The target is L-rhamnose mutarotase from Alteromonadales, possibly a single domain of it. Its site combines hydrophobic strand residues with neighbouring helices and loops that carry several charged side chains.

Target sequence: MLKTHCLTLELNDDDELIALYEQYHQPGSVWPEVLVSIAGSGIEHMQIYRLGTLLVMVLQVNETFSFEAKALNDKNNPKVQEWERLMERFQKVASQDGETSKWQVMKPIFDLQNH

Starting 72-residue minibinder: QHPLLREFKRQMREAMKNDDPGERLEAARAILARSIAAVRREVKNPYDRSHIITSMEMFRAASLTGGYLNLI

Computed backbone of the complex, before any changes:
């Protein structure tokens, strides 16, 4: 059984930076080390959608996935860390006291399967 | 922010002040387990419950790594 998470992130409001962000995520453009990290983490499906400056990620994970394990593995992966630093050019990351996550988990409000 | 999530974050921040990595990990696991149990007992709405638990899991991951979880 897959668990679904939806997360959101704001991009900097700059048309040129938005276009470049999208180019980095095109087929063949995402660094192999990033794709390997995702494939090895229990993530079964990952999609990102954009409307204006708003990104929505739909993330579906299997039972082997944990946010802790993904974070630990990525912290110890220099190429993933380099990719994350590159992505910060595009992302409007709000610093909050004690808050370090860039993607914000969205609250579900309706699931047909609960009815 | 739900009070159980607020209290969870407070306990996590306090636990991360310990200089021993093993004690930090043990405390972080214990805090999460107790907090999830409390959420399951006290939060009846399944959407609220899911959101709070996922928020706890993400906050713990960030606390233990001292960094951001960017996913991609």
């Amino acid at each position: 059984m897959l668990k679904t998470h939806c997360l959101t992130l704001e991009l900097n409001d700059d048309d040129e930076l938005i276009a470049l962000y999208e180019q980095y995520h095109q087929p063949g453009s995402v660094w192999p080390e990033v794709l390997v990290s995702i494939a090895g983490s229990g993530i079964e499906h990952m999609q990102i959608y954009r409307l204006g400056t708003l990104l929505v990620m739909v993330l579906q994970v299997n039972e082997t996935f944990s946010f802790e394990a993904k974070a630990l593995n990525d912290k110890n992966n220099p190429k993933v860390q380099e990719w994350e630093r590159l992505m910060e050019r595009f992302q409007k990351v709000a610093s909050q006291d004690g808050e370090t996550s860039k993607w914000q988990v969205m609250k579900p409000i309706f699931d047909l399967q609960n009815h | 922010q739900h009070p159980l999530l607020r209290e969870f974050k407070r306990q996590m921040r306090e636990a991360m002040k310990n200089d021993d990595p093993g004690e930090r990990l043990e405390a972080a696991r214990a805090i999460l387990a107790r907090s999830i149990a409390a959420v399951r007992r006290e939060v009846k709405n399944p959407y609220d419950r899911s959101h709070i638990i996922t928020s706890m899991e993400m906050f713990r991951a960030a606390s233990l790594t001292g960094g951001y979880l960017n996913l991609i």

The binder meets the site mainly through helix 3 and its C-terminal loop. All structures and changes in binding are computational predictions, unconfirmed by measurement.

## Trial 1

With Tyr47Gln in helix 3 and Tyr68Lys in the terminal loop, the modelled interface deteriorates. Binder Tyr47 lies along target Pro108 to Asp111, hydrogen bonding to Asn114 and the Asp111 backbone; glutamine keeps only Pro108. Binder Lys68 trades packing against target Thr100 to Lys102 for a salt bridge with Glu88. Either loss may be responsible. The starting design remains the template, the best design so far, on which each trial builds.

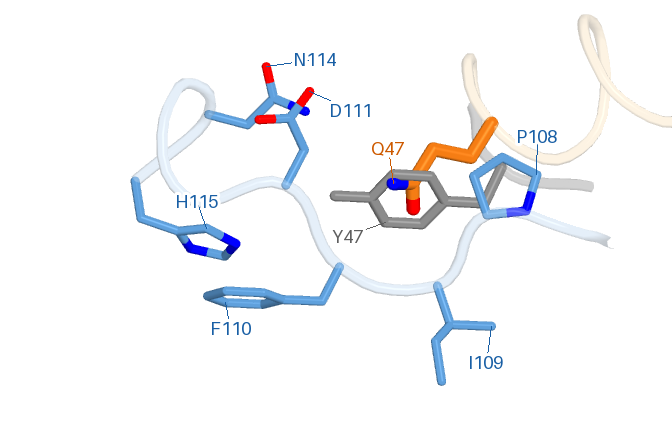
Tyr47Gln beside target Pro108 to Asp111 and Asn114, with the old side chain gray, the new one orange and target residues blue. In every panel, a dashed line is a polar contact in that particular model; only those that persist from model to model count as bonds in the text.

## Trial 2

Combining Tyr47Gln, His51Ser and Tyr68Lys makes the modelled interface deteriorate sharply. Both tyrosine positions again lose most of their contacts. In helix 3, binder His51 rests against target Val105 and Lys107, whereas serine touches Lys107 and Pro108. The steeper decline than in trial 1 suggests that serine is too small to cover this strand.

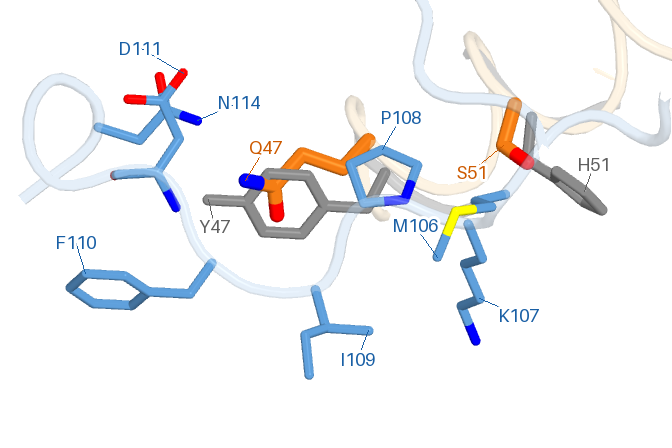
Tyr47Gln and His51Ser with target Met106 to Asp111 and Asn114.

## Trial 3

Thr54Trp in helix 3 causes a large deterioration of the modelled interface. The threonine fits against target His5, Phe67 and Val105, and the variant cannot be placed reliably. The indole ring is probably too bulky for this space.

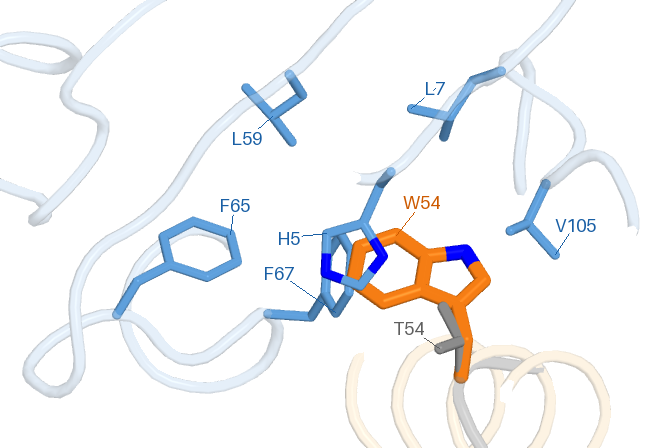
Thr54Trp overlaid on the earlier pose, among target His5, Leu7, Phe67 and Val105.

## Trial 4

Thr65Val in helix 3 improves the modelled interface and enters the template. Valine retains the packing against target Ala71, Leu72 and Lys75, though a backbone hydrogen bond to Lys75 disappears. A methyl in place of a hydroxyl plausibly suits this largely aliphatic patch. Elsewhere, binder Tyr68 and the Leu71 backbone gain hydrogen bonds to target Thr100 and Lys70, respectively.

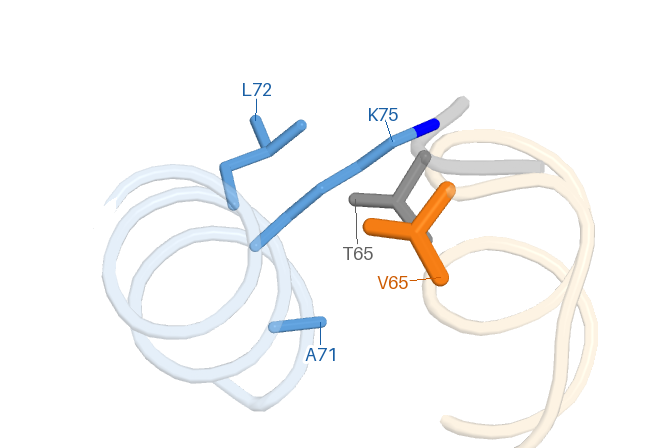
Thr65Val against target Ala71, Leu72 and Lys75.

## Trial 5

Arg24Gln in helix 2 leaves the modelled interface essentially unchanged and is not kept. Neither side chain makes a lasting contact with the target.

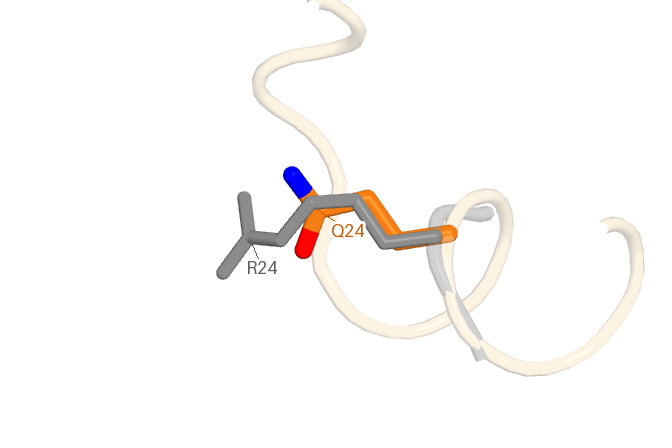
Arg24Gln, with no target residue near enough to draw.

## Trial 6

After Phe59Tyr in helix 3, the modelled interface deteriorates. The phenylalanine only grazes target Glu99, while tyrosine settles against Thr100. However, target Glu99 loses its packing with binder Lys9 and its salt bridge with binder Arg13, and these helix 1 contacts may be worth more than the gain.

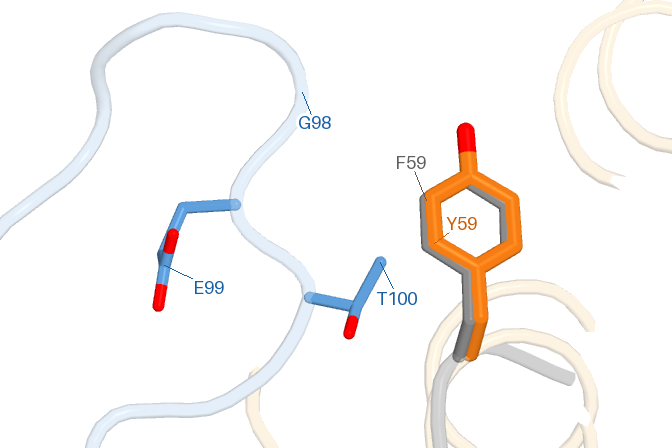
Phe59Tyr near target Gly98, Glu99 and Thr100.

## Trial 7

Leu71Arg in the terminal loop makes the modelled interface deteriorate severely. The leucine nestles against target Met57, Leu59 and Phe67; with arginine, no dependable bound arrangement emerges. This hydrophobic pocket is likely a poor home for a long, charged side chain.

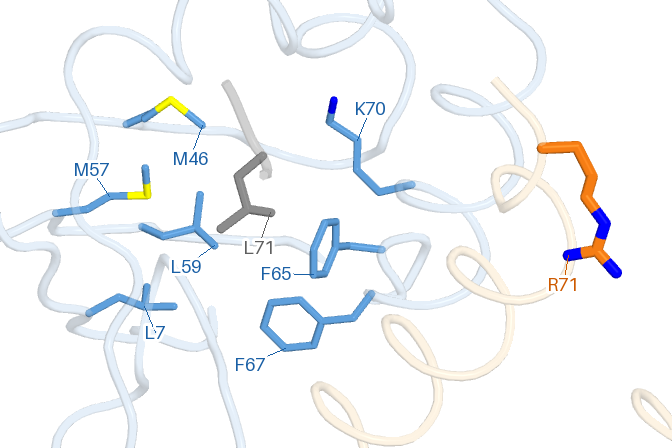
Leu71Arg superimposed on the earlier pose, with target Met57, Leu59, Phe67 and Lys70.

## Trial 8

With Leu69Tyr in the same loop, the modelled interface deteriorates. The side chain moves from target Phe67 to Lys70 and Ala71, and its backbone hydrogen bonds to target Thr100 and Lys102. Meanwhile, binder Tyr68 loses its hydrogen bond to target Thr100, and helix 1 loses contacts with target Glu99. Disturbing these neighbours may outweigh the new bonds.

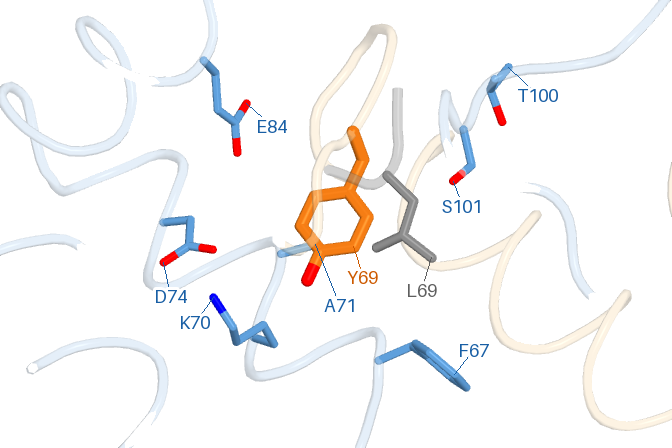
Leu69Tyr among target Phe67, Lys70, Ala71 and Thr100.

## Trial 9

Tyr47Phe and Leu69Phe together bring a marked deterioration of the modelled interface. Binder Phe47 preserves the ring's packing but, lacking the hydroxyl, makes no hydrogen bond to target Asp111 or Asn114. Binder Phe69 keeps target Phe67 and adds Lys70 and Ala71, yet the bond from binder Tyr68 to target Thr100 again disappears. The two effects cannot be separated.

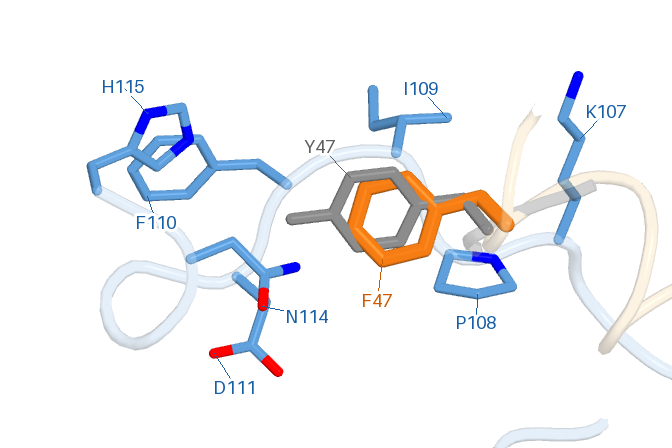
Tyr47Phe alongside target Pro108 to Asp111 and Asn114.

## Trial 10

When Glu26Arg, Ser50Glu and His51Tyr are combined, the modelled interface improves, and all three join the template. In helix 3, binder Glu50 reaches target Pro108, where serine had no stable contact. Binder Tyr51 covers target Val105, Met106 and Lys107 as histidine did, but without the hydrogen bond to the Val105 backbone. Binder position 26, in helix 2, stays out of contact. Larger side chains along this strand may help, though no edit is tested alone.

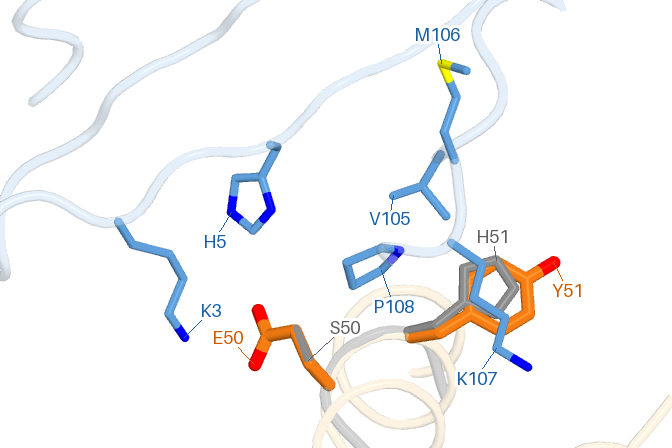
His51Tyr and Ser50Glu with target Lys3, His5 and Val105 to Pro108.

## Trial 11

Arg29Lys with Phe59Asn causes the modelled interface to deteriorate. From helix 2, binder Arg29 forms a salt bridge with target Glu68 that lysine fails to maintain, perhaps because of its shorter reach. Binder Asn59, like phenylalanine, only brushes target Glu99. The bridge is the visible loss, but either edit may contribute.

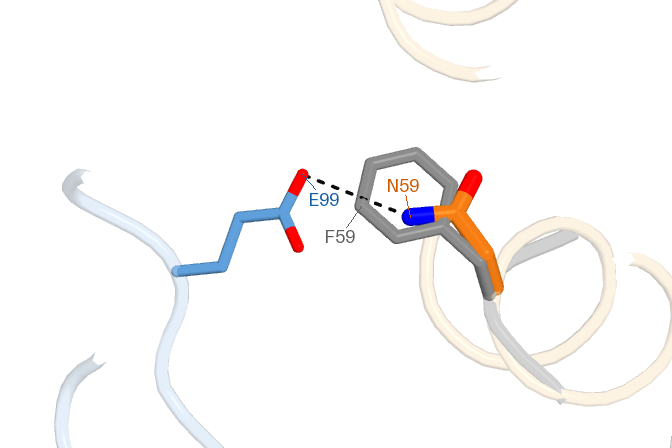
Phe59Asn near target Glu99.

## Trial 12

With Tyr68Ile and Ile72Thr, both in the terminal loop, the modelled interface deteriorates greatly. Binder Ile68 gains target Gln96 but gives up Val93 and Thr100, including the hydrogen bond. Binder Thr72 keeps target Met46 and loses Ile38, while its backbone bonds to target Glu84 and Trp103. The salt bridge from binder Lys9 to target Glu99 also goes. The new polar contacts apparently cannot offset these losses.

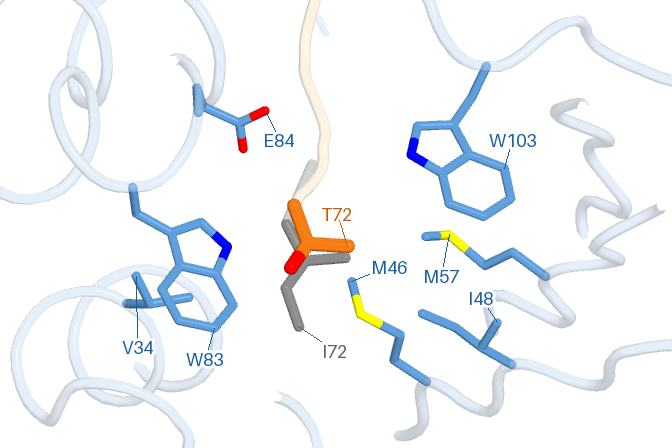
Ile72Thr among target Met46, Trp83, Glu84 and Trp103.

## Trial 13

Under Ala38Glu in helix 2, the modelled interface holds steady, and the template keeps alanine. The position has no persistent target contact before or after.

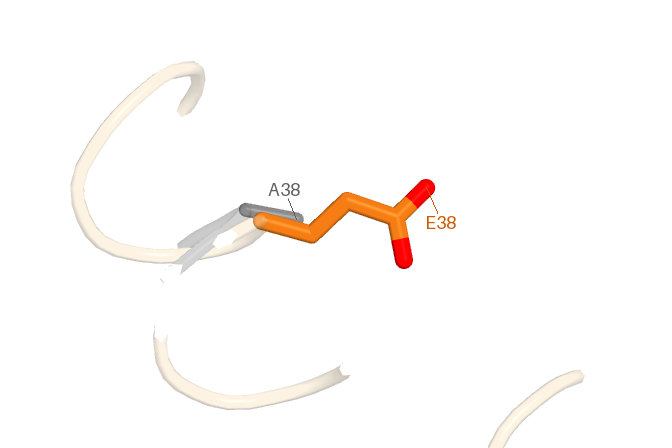
Ala38Glu, with no target residue within drawing range.

## Trial 14

Ser55Asn and Arg60Gly, both in helix 3, improve the modelled interface and are carried forward. Binder position 55 only skims target Val105 with either residue. Glycine removes the packing and salt bridge between binder Arg60 and target Glu68, while binder Arg29 gains packing against that glutamate. The two arginines may have competed for one partner, but the contacts do not clearly explain the gain.

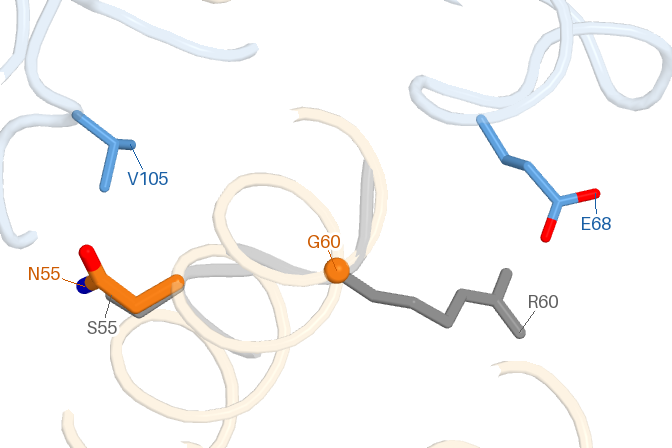
Arg60Gly and Ser55Asn with target Glu68 and Val105.

## Trial 15

Following Asp48Trp and Val65Glu in helix 3, the modelled interface deteriorates. Binder Trp48 replaces a salt bridge to target Lys107 with packing alone. Binder Glu65 loses target Leu72 and Lys75 and brings its negative charge close to target Glu84. Both edits plausibly worsen the charge match.

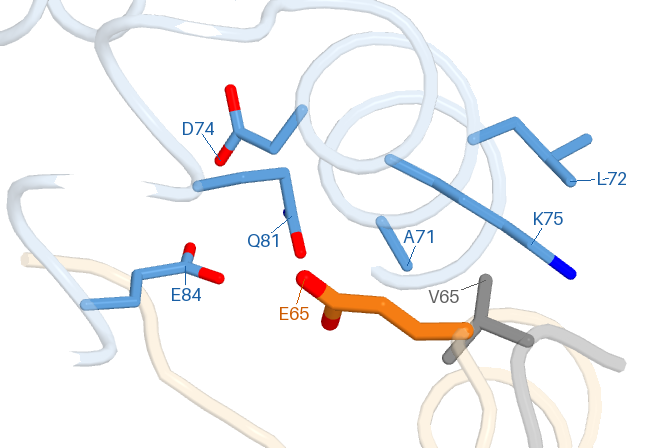
Val65Glu beside target Ala71, Leu72, Lys75 and Glu84.

## Trial 16

Arg13Lys, Glu57Arg and Leu71Ala produce a steep deterioration of the modelled interface. Binder Lys13 preserves the salt bridge to target Glu99, and binder position 57 remains at the fringe of target Phe67. Binder Ala71 keeps target Met57 but loses Phe67 and the backbone hydrogen bond to Lys70. An underfilled pocket is a likely cause, although this edit is not isolated.

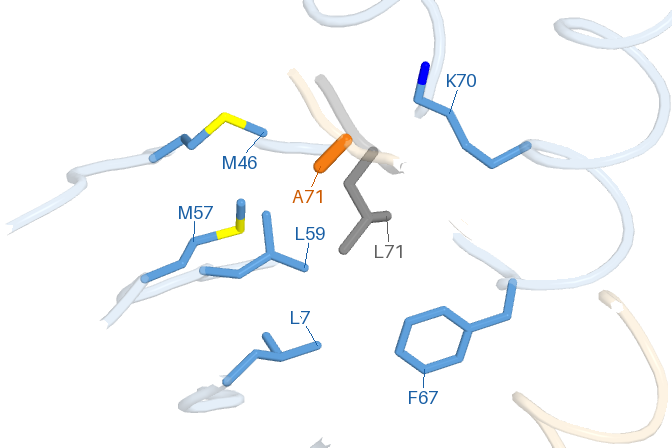
Leu71Ala facing target Met57, Leu59, Phe67 and Lys70.

## Trial 17

With Glu50Asp, Leu69Pro and Ile72Phe, the modelled interface deteriorates. Binder Asp50 retains glutamate's salt bridge to target Lys3 and its contact with Pro108. Binder Phe72 extends beyond target Ile38 and Met46 to residues including Val34, Ile48 and Trp83. Binder Pro69, however, leaves target Phe67 for Ala71, and binder Tyr68 loses its hydrogen bond to target Thr100, as with every replacement at position 69. A disturbed loop could mask any benefit from the larger ring.

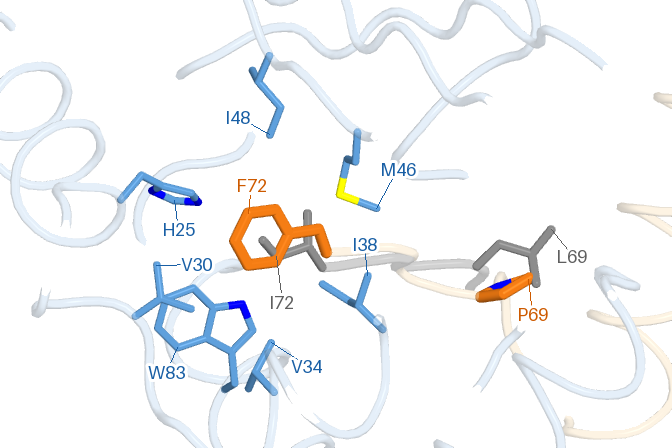
Ile72Phe and Leu69Pro with target Val34, Ile38, Met46 and Trp83.

## What the target wants

The best design is that of trial 14, carrying Glu26Arg, Ser50Glu, His51Tyr, Ser55Asn, Arg60Gly and Thr65Val. Its interface is modelled with confidence and is predicted to be far better than the starting one.

Final sequence: QHPLLREFKRQMREAMKNDDPGERLRAARAILARSIAAVRREVKNPYDREYIITNMEMFGAASLVGGYLNLI

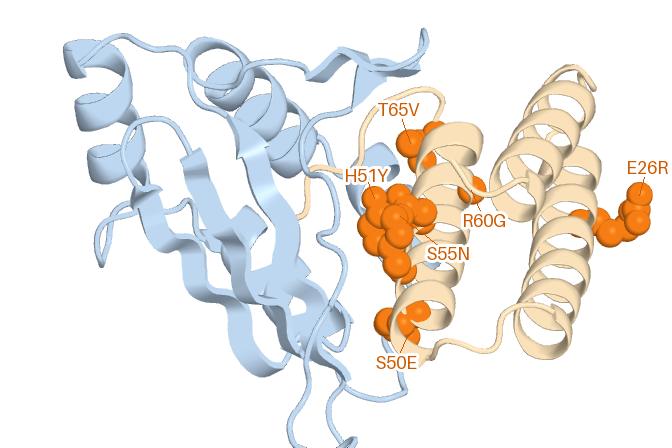
The final complex, with the target pale blue, the binder pale orange and side chains that differ from the start as orange spheres.

Along binder helix 3, the predictions favor Tyr47 for both packing and hydrogen bonding, a ring at 51, a compact residue at 54 and nonpolar Val65. Binder Met58 also lies against target Leu7, Phe67 and Val105, but is never varied. In the terminal loop, they favor Tyr68 with aliphatic Leu69, Leu71 and Ile72.

Around this core, the favored design pairs binder Lys9 and Arg13 with target Glu99, binder Arg29 with target Glu68, and binder Asp48 and Glu50 with target Lys107 and Lys3, respectively. The predictions argue against bulk at binder position 54, charge at 65 or 71, a shortened side chain at 71, and loop edits that unsettle Tyr68, even when they add contacts. Preferences drawn from combined edits remain the least certain.